# Designing a minibinder for an arginine-rich site

An arginine-rich surface poses a chemical problem: its charged groups are comfortable in water, so a binder must replace the water it displaces with well-placed partners while also covering the nonpolar patches nearby. Here that surface belongs to a polymerase/histidinol phosphatase N-terminal domain-containing protein from Acidithiobacillaceae, possibly one domain of a larger chain. All structures and binding changes below are computational predictions, not observations.

Target sequence: MAQQYPVSPVDLHMHSMASDGTMTPADLVQRVHGAGVRVMALTDHDNTAGLDEAAVQAETLDIRLIPGVEISSEWETQGIHIVGLFVDPKNSVLQEGLSRIMAFRDWRAMEIDRLLANAGIPGAEAGARAMAGSRMVGRSHFGRWLVREGCCADANEAFGKYLGRGCKAYVPSNWIPMTEVVGWIHTAGGYAVLAHPGRYKLSGTRLRALLSAFRDAGGVGLEVCTGSQAAGDREHLGRLAQQLGMAGSVGSDFHGPDAGHAAIGHLLPLPDGVEPVWERAGIHLY

Starting minibinder, 65 residues: MSINIDISQYKDEKDYDELYKEIKKALETNSMEAVIDELFTSFDLEDPTIELLQKVFDRIKEEAK

The predicted pose of the binder on its target:
């Protein structure tokens, strides 16, 4: 007989259909409630569109919804994600910043379309948007469309011939610098938290440099506990948080019941001595 | 049918052997088309990860000839 561990009462990183998750915001809140999680943050990629729907359901189910967002950014040449927690979604600086990211994504889609048309393959943007449905369009949707049209045998070929670095329809990423994104979150009244730092696979020296730069830019904390995590990573990140005077967060990065191994609330507690980021905002759960 | 590979952690040449092994394992129960589609559909897939995936799949396709 397997021992059942308690579910974490807090999960501050998850996605809905507002970005790349597979559940509506309302259904996601229902799942949070069914799992026994009491405090959640909805942190869709680069937008806050799901927060109103989630808030209605959270009120009905007596779930504490923290308004959040996961913002695409970069530090030096490293792509990173920054979670904003406790943000005011009506803040104009934040929304103008998010609109700049969405404008870049739209421009990139148009540029890929133009480059594919120059290569003899018209209609790509409309095709890729059809593949994306309600989700934000990205290179993977162009890859699927190229395969559907018979231009490539599979997505590996689509990236090897057209979409990847050095290819005819490559358009490089141009994300907003880390310091600017942290500034948007701060102006919106929120806390900036570095998402899943172990996923970036940086050396210990480079990871400490990233975290120090993030803190110095006004970053409040880092995700110490995640839904899929290498052994020892939680303890290592917890020690870094303490050494740098940063708070710890926890987040499953749940995208849906059939998306990977992440499950709502299946998170180890923060290591001893790590200040929970929600306590800096006055939330006490234990 | 589920393909349980978190490709976000595979970005470096040192990761090649492990990624190859995981993809070969997934191919025991899934078609190559399904595995490729699943792995290349990640949100904002990064260039180093794409390049590593390509090296692995190019090798596997060559081995199948």
């Amino acid at each position: 007989m397997a021992q059942q561990y308690p579910v974490s009462p807090v999960d501050l990183h998850m996605h809905s259909m507002a970005s790349d998750g597979t559940m509506t915001p309302a259904d996601l809140v229902q799942r949070v409630h069914g799992a026994g999680v009491r405090v959640m943050a909805l942190t869709d990629h680069d937008n806050t569109a799901g927060l109103d729907e989630a808030a209605v359901q959270a009120e009905t189910l007596d779930i504490r919804l923290i308004p959040g967002v996961e913002i695409s950014s970069e530090w030096e040449t490293q792509g990173i994600h920054i979670v904003g927690l406790f943000v005011d979604p009506k803040n104009s600086v934040l929304q103008e910043g998010l609109s700049r990211i969405m404008a870049f994504r739209d421009w990139r889609a148009m540029e890929i379309d133009r480059l594919l048309a120059n290569a003899g393959i018209p209609g790509a943007e409309a095709g890729a948007r059809a593949m994306a449905g309600s989700r934000m369009v990205g290179r993977s949707h162009f890859g699927r469309w190229l395969v559907r049209e018979g231009c490539c045998a599979d997505a590996n070929e689509a990236f090897g011939k057209y979409l990847g670095r050095g290819c005819k329809a490559y358009v490089p990423s141009n994300w907003i610098p880390m310091t600017e994104v942290v500034g948007w979150i701060h102006t919106a009244g929120g806390y900036a938290v570095l998402a899943h730092p172990g996923r970036y696979k940086l050396s210990g020296t480079r990871l400490r440099a990233l975290l120090s730069a993030f803190r110095d830019a006004g970053g409040v904390g880092l995700e110490v506990c995640t839904g899929s995590q290498a052994a020892g990573d939680r303890e290592h990140l917890g020690r870094l948080a303490q050494q740098l005077g940063m708070a710890g967060s926890v987040g499953s990065d749940f995208h849906g019941p059939d998306a990977g191994h992440a499950a709502i609330g299946h998170l180890l507690p923060l290591p001893d001595g790590v200040e929970p980021v929600w306590e800096r905002a006055g939330i006490h759960l234990y | 049918m589920s393909i349980n590979i978190d490709i976000s952690q595979y970005k470096d040449e040192k990761d090649y052997d492990e990624l190859y092994k995981e993809i070969k394992k997934a191919l025991e129960t899934n078609s190559m088309e399904a595995v490729i589609d699943e792995l290349f559909t990640s949100f904002d897939l990064e260039d180093p990860t794409i390049e590593l995936l390509q090296k692995v799949f190019d090798r596997i396709k060559e081995e199948a000839k």

At the start, binder helices 2 and 3 lie against target residues D154 to F159, the loop between them reaches target R105, R108 and R139, and the binder's N-terminal loop runs past target R199, K201 and H261. Mutations are always in the binder, and each trial is compared with the baseline, the best design so far.

## Trial 1

Is tighter or looser binding predicted after L53E, in helix 3?

Result: Much looser. Binder L53 only grazes target N156, and the glutamate only grazes target K201, but the binder adopts a different pose. The leucine may support the binder's own helical packing, a job that suits a charged side chain poorly.

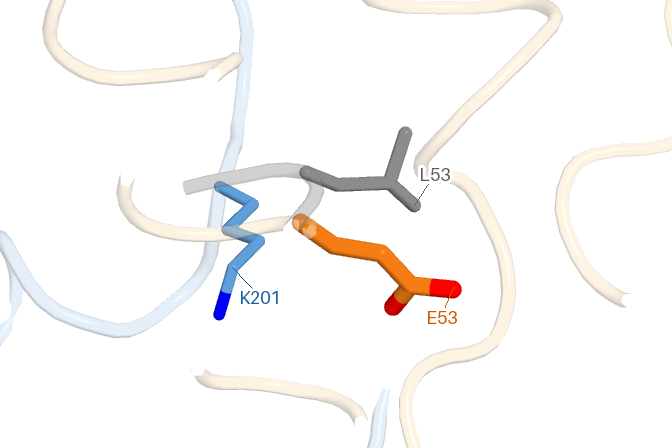
L53E near target K201, with the old binder laid onto the new pose; in close-ups the old side chain is gray, the new one orange and target residues blue. Only one of the repeated predictions is pictured each time, with dashes for its possible hydrogen bonds; the text counts only contacts that most of the models share.

## Trial 2

True or false: D44Q, in the loop between helices 2 and 3, is expected to favor binding.

Result: False; it is expected to disfavor binding. Binder D44 forms salt bridges with target R105 and R108 and rests against W175. Glutamine gives these up and lies against target H81. Neutralizing the position removes a like-charge encounter with target D46, but the arginine pairing appears to be worth more.

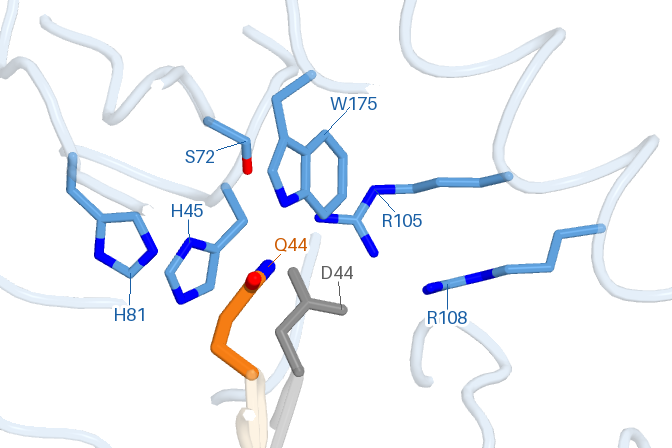
D44Q with target H45, S72, H81, R105, R108 and W175.

## Trial 3

Is predicted binding enhanced by F40L in helix 2 together with E51R and L53W in helix 3?

Result: No, greatly diminished. The variant cannot be placed reliably on the target, so its contacts are unknown. In the baseline, binder F40 covers target A155, N156 and F159, and binder E51 pairs with target R165. A smaller side chain, a reversed charge and extra bulk at position 53 could each contribute.

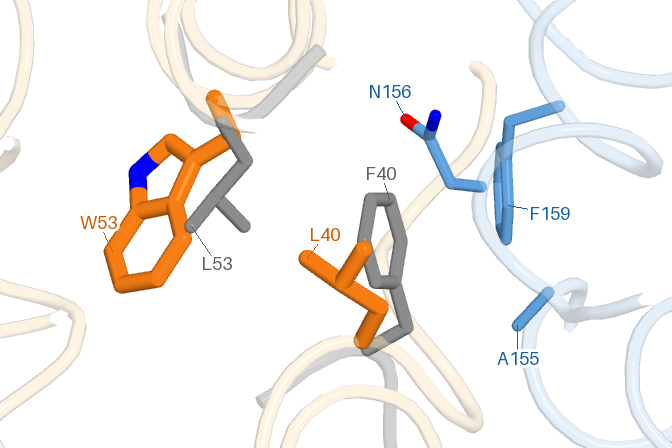
F40L and L53W with target A155, N156 and F159, the variant laid onto the earlier design's pose.

## Trial 4

Suppose S8M were present in the N-terminal loop. Would the design be predicted to bind more poorly?

Result: No, better. Serine touches and hydrogen-bonds to target R199, whereas methionine keeps only the packing. Arginine has a nonpolar stem and a flat face, and covering these may be worth more than an exposed hydrogen bond. S8M joins the baseline.

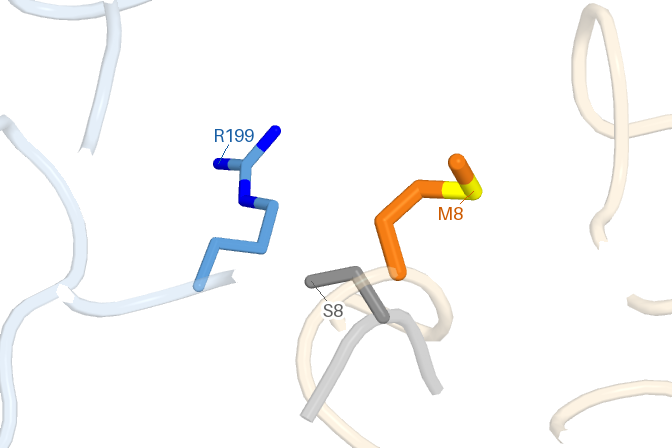
S8M beside target R199.

## Trial 5

Does K11S, in the same loop, hurt predicted binding?

Result: No, it is essentially unchanged. Lysine lies against target Y200 and K201, while serine just brushes R199 and K201. Binder Q9 gains a hydrogen bond to the backbone of target S228, perhaps offsetting the loss. The baseline keeps K11.

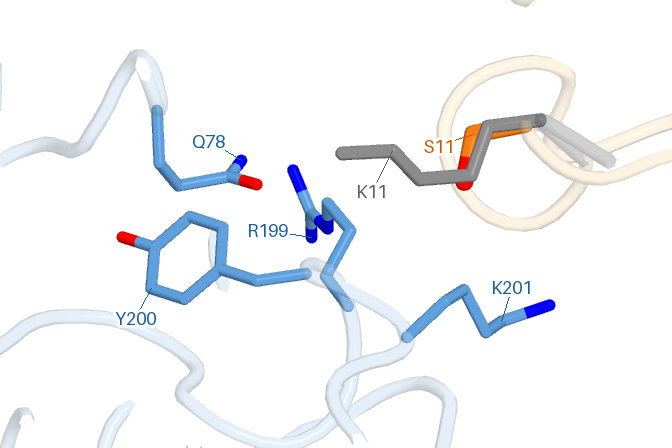
K11S with target Q78, R199, Y200 and K201.

## Trial 6

Does E51F, in helix 3, make modelled binding tighter or looser?

Result: Looser. Glutamate forms a salt bridge with target R165, whereas phenylalanine finds no lasting partner. Binder D47 also loses its packing against R165, suggesting that E51 helps hold that arginine in place.

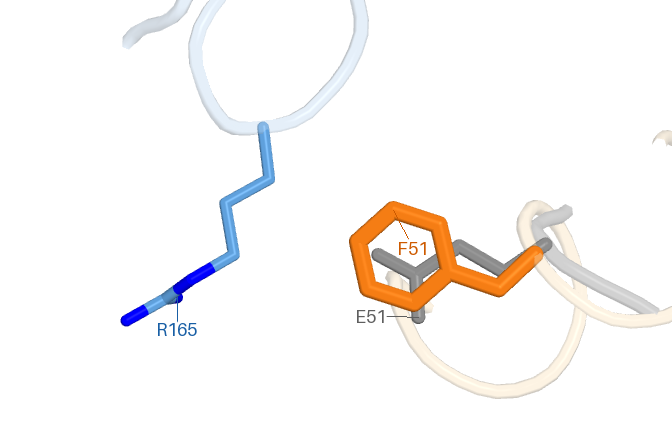
E51F near target R165.

## Trial 7

True or false: relative to the baseline, I50V in helix 3 is predicted to favor binding.

Result: False; predicted binding is about the same. Both branched, nonpolar side chains rest against target F159, so isoleucine's extra carbon seems dispensable. I50 stays.

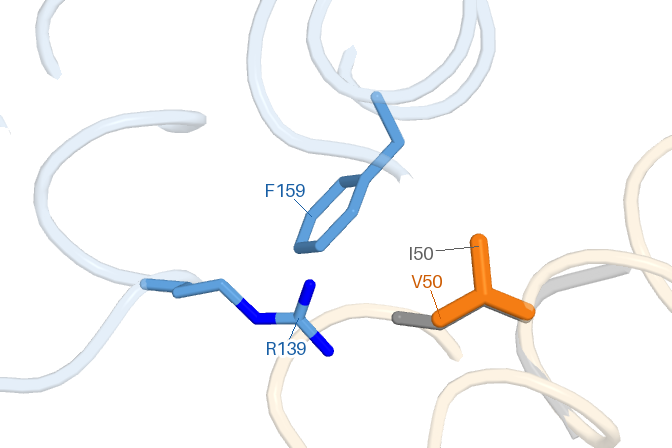
I50V with target R139 and F159.

## Trial 8

Is computed binding enhanced by K11S combined with Q54I and D58N in helix 3?

Result: Yes, enhanced. In the current baseline, Q54 and D58 only skim the target. Now I54 sits against target F159, N58 hydrogen-bonds to target N156, and binder F57 also settles against N156. S11 again makes little contact. Binder D6 loses a salt bridge to target R199, and binder D44 loses contact with target W175.

Since K11S alone makes little difference, the gain probably comes from helix 3, though neither mutation there is isolated. All three join the baseline.

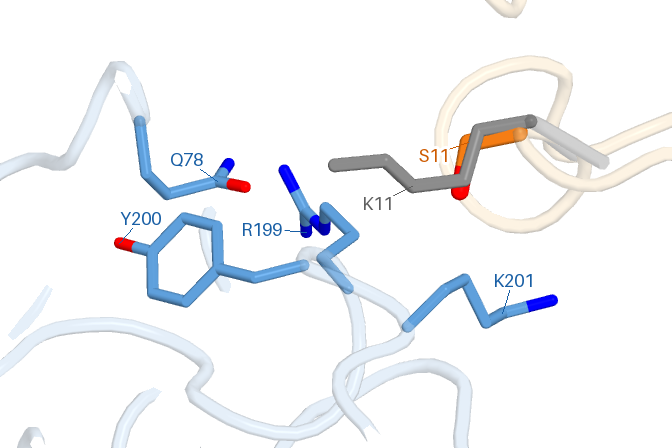
K11S with target Q78, R199, Y200 and K201.

## Trial 9

Suppose Q9D, F43Y, D47Y and I54H were present together. Would predicted binding be poorer?

Result: Yes, much poorer. Binder Y43 abandons the phenylalanine's place among target D20, H45, R105 and M136 for H255. Binder Y47 still touches target R139 but cannot form aspartate's salt bridge with it, and binder H54 leaves target F159 for N156. New salt bridges, from binder D9 to target R199 and binder D44 to target R139, apparently do not compensate. No single mutation can be blamed.

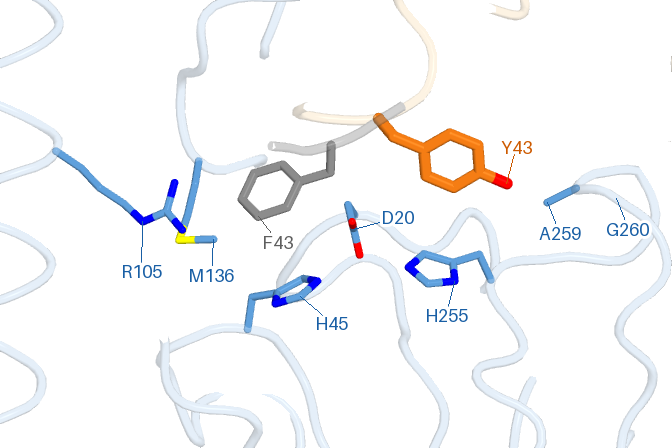
F43Y with target D20, H45, R105, M136, H255, A259 and G260.

## Trial 10

Does the combination of D12E, F40L, L45E and E51S hurt computed binding?

Result: Yes, badly. Binder L40 keeps target A155 and N156 but misses F159, and binder S51 loses the salt bridge to target R165. Binder E45 trades a backbone hydrogen bond to target R139 for salt bridges with R105 and R108, while binder F43 loses target D20 and H45. Position 12 remains marginal to the interface. The other three mutations are all plausible causes.

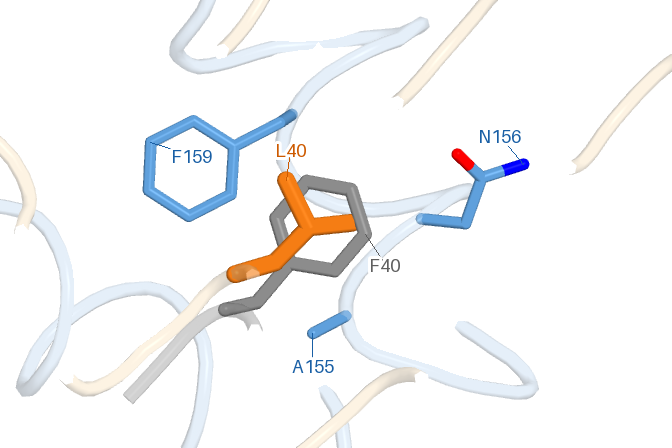
F40L with target A155, N156 and F159.

## Trial 11

Is tighter or looser binding expected after F43V, in the loop following helix 2?

Result: Neither, really. Valine keeps contact with target D20 and adds G138, but gives up H45, R105 and M136. Binder D44 picks up target H45 while losing its salt bridge to R108. The aromatic ring thus appears replaceable, perhaps because the loop readjusts. F43 stays.

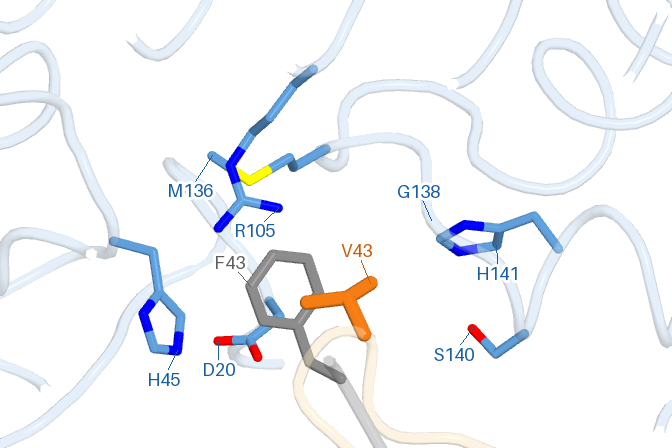
F43V with target D20, H45, R105, M136, G138, S140 and H141.

## Trial 12

True or false: M8H, E38Q, T41A and D44E together are predicted to favor binding.

Result: True. Binder E44 keeps the salt bridges to target R105 and R108 and adds packing against R105 and W175, plausibly through its longer reach. Binder H8 lies against target R199, as methionine does. Binder Q38 only brushes target D258, and binder A41 gives up hydrogen bonds to target S140 and R144. The credit belongs to the group, and all four join the baseline.

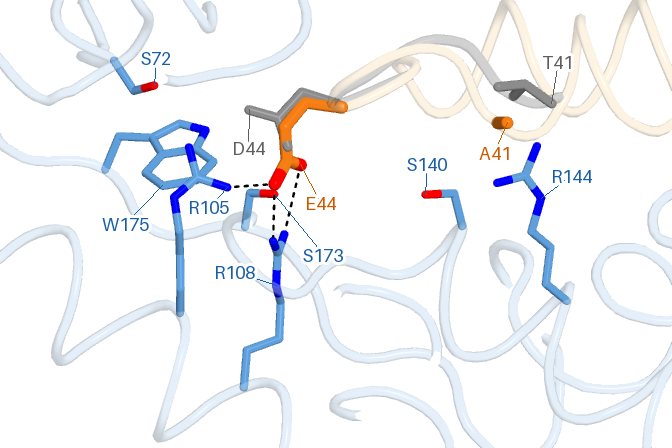
D44E and T41A with target S72, R105, R108, S140, R144, S173 and W175.

## Trial 13

Is modelled binding enhanced by the variant carrying Q9N, F40L, E51Q and F57R?

Result: No, sharply diminished. No trustworthy pose emerges, so only the baseline offers clues. There, binder Q9 hydrogen-bonds to target K201 and S228, the rings of binder F40 and F57 flank target N156, and binder E51 pairs with target R165. Altering all these at once may remove too much support.

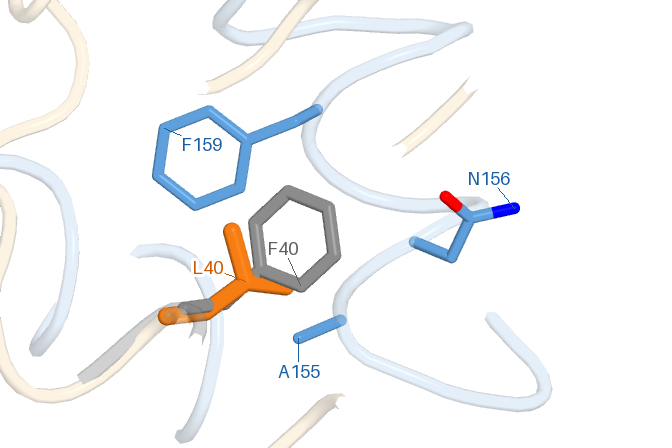
F40L with target A155, N156 and F159, the variant laid onto the earlier design's pose.

## Trial 14

Suppose M1V were present at the N-terminus. Would the design be expected to bind more poorly?

Result: No, about as well as before. Neither side chain makes a persistent contact with the target, which probably explains the indifference. M1 stays.

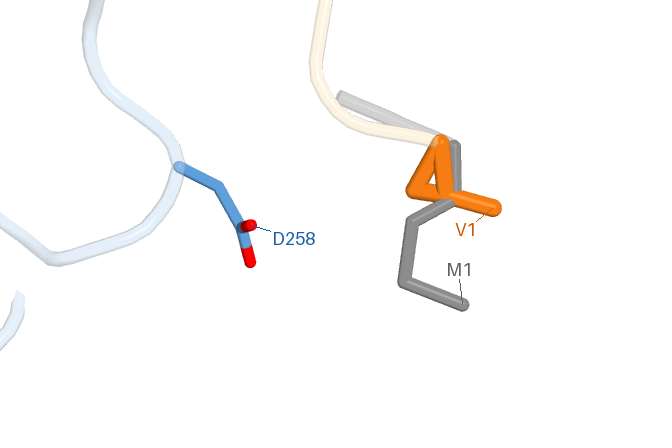
M1V with target D258.

## Trial 15

Do E44D, L53H and F57I together hurt predicted binding?

Result: Yes, severely. Binder D44 keeps a salt bridge to target R105 but loses R108 and W175. Positions 53 and 57 keep similar contacts with target N156, yet the pose shifts and binder N4 and D6 lose hydrogen bonds to target H261. Aspartate serves at position 44 in earlier baselines, so replacing L53 is a suspect, as trial 1 suggests, but the causes cannot be separated.

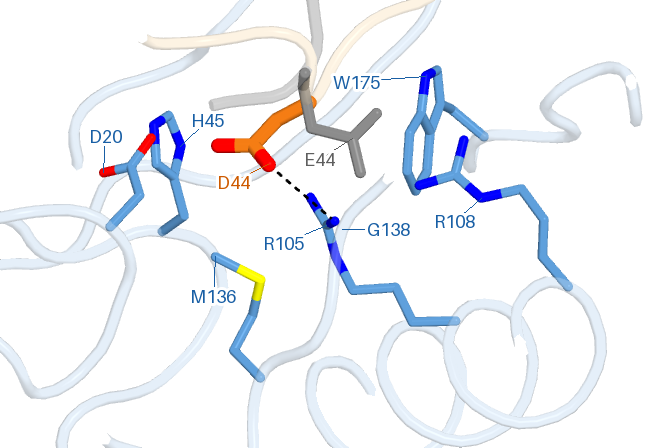
E44D with target D20, H45, R105, R108, M136, G138 and W175.

## Trial 16

Does L45Y, in the loop before helix 3, make computed binding tighter or looser?

Result: Looser. The backbone hydrogen bond from position 45 to target R139 disappears. Binder E44 loses its packing against target R105 and W175, and binder D37 loses its salt bridge to target R144. Small gains at binder Q38 and I54 apparently fall short. Leucine may help set the shape of this loop.

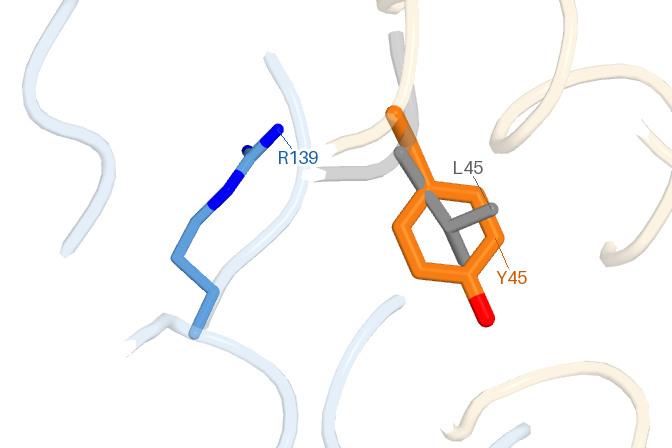
L45Y beside target R139.

## Trial 17

True or false: L45E on its own is expected to favor binding.

Result: False; it is expected to disfavor binding strongly. Glutamate forms salt bridges with target R105, R108 and R139, hydrogen-bonds to S173 and touches W175. However, the backbone hydrogen bond to R139 is lost, the pose shifts, and binder N4 and D6 lose hydrogen bonds to target H261. As with tyrosine, replacing leucine seems to disturb the wider fit, which attractive local contacts do not repay.

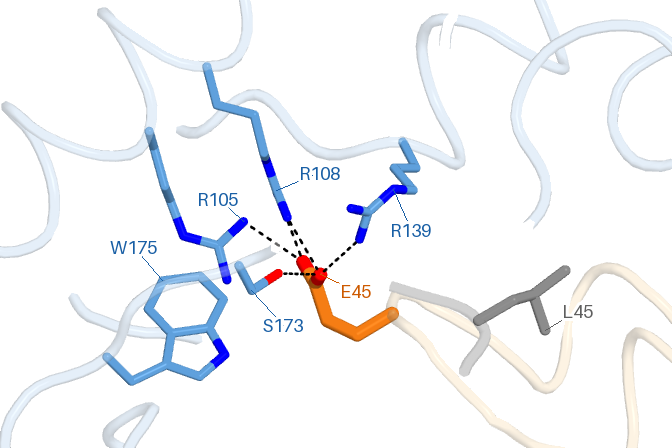
L45E with target R105, R108, R139, S173 and W175.

## The final design

The best design is the baseline from trial 12, which has a confidently modelled interface and is predicted to bind far better than the start. Its net mutations are S8H, K11S, E38Q, T41A, D44E, Q54I and D58N.

Final sequence: MSINIDIHQYSDEKDYDELYKEIKKALETNSMEAVIDQLFASFELEDPTIELLIKVFNRIKEEAK

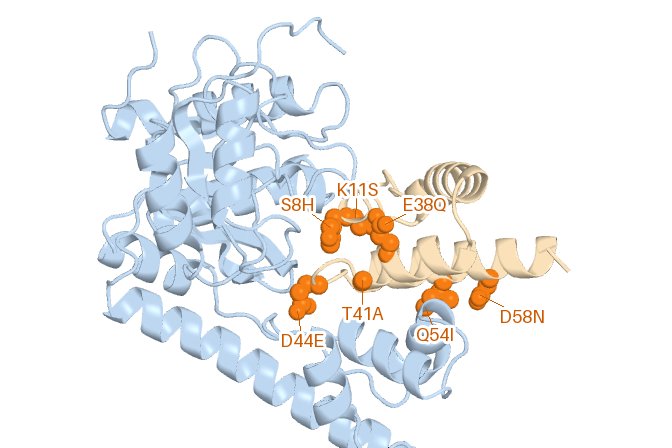
The final complex, with the target pale blue, the binder pale orange and side chains that differ from the start as orange spheres.

## What this target wants

The predictions favor acidic side chains at binder position 44, facing target R105 and R108, and at position 51, facing target R165. Binder D47 pairs similarly with target R139, though it is never tested alone.

They also favor nonpolar cover for target F159 from binder F40, I54 and an isoleucine or valine at position 50, with binder F57 and N58 meeting target N156. The evidence for positions 40, 54, 57 and 58 comes only from combined mutations. At position 8, the better designs lay methionine or histidine against target R199, while binder N4 and D6 hold target H261 in the final model.

Binder positions 1, 11 and 43 tolerate the single mutations tried. The predictions argue against removing the charge at 44 or 51, and against replacing L45 or L53, which seem to maintain the binder's shape. Even on this arginine-rich surface, an added acid is disfavored where it upsets the overall fit.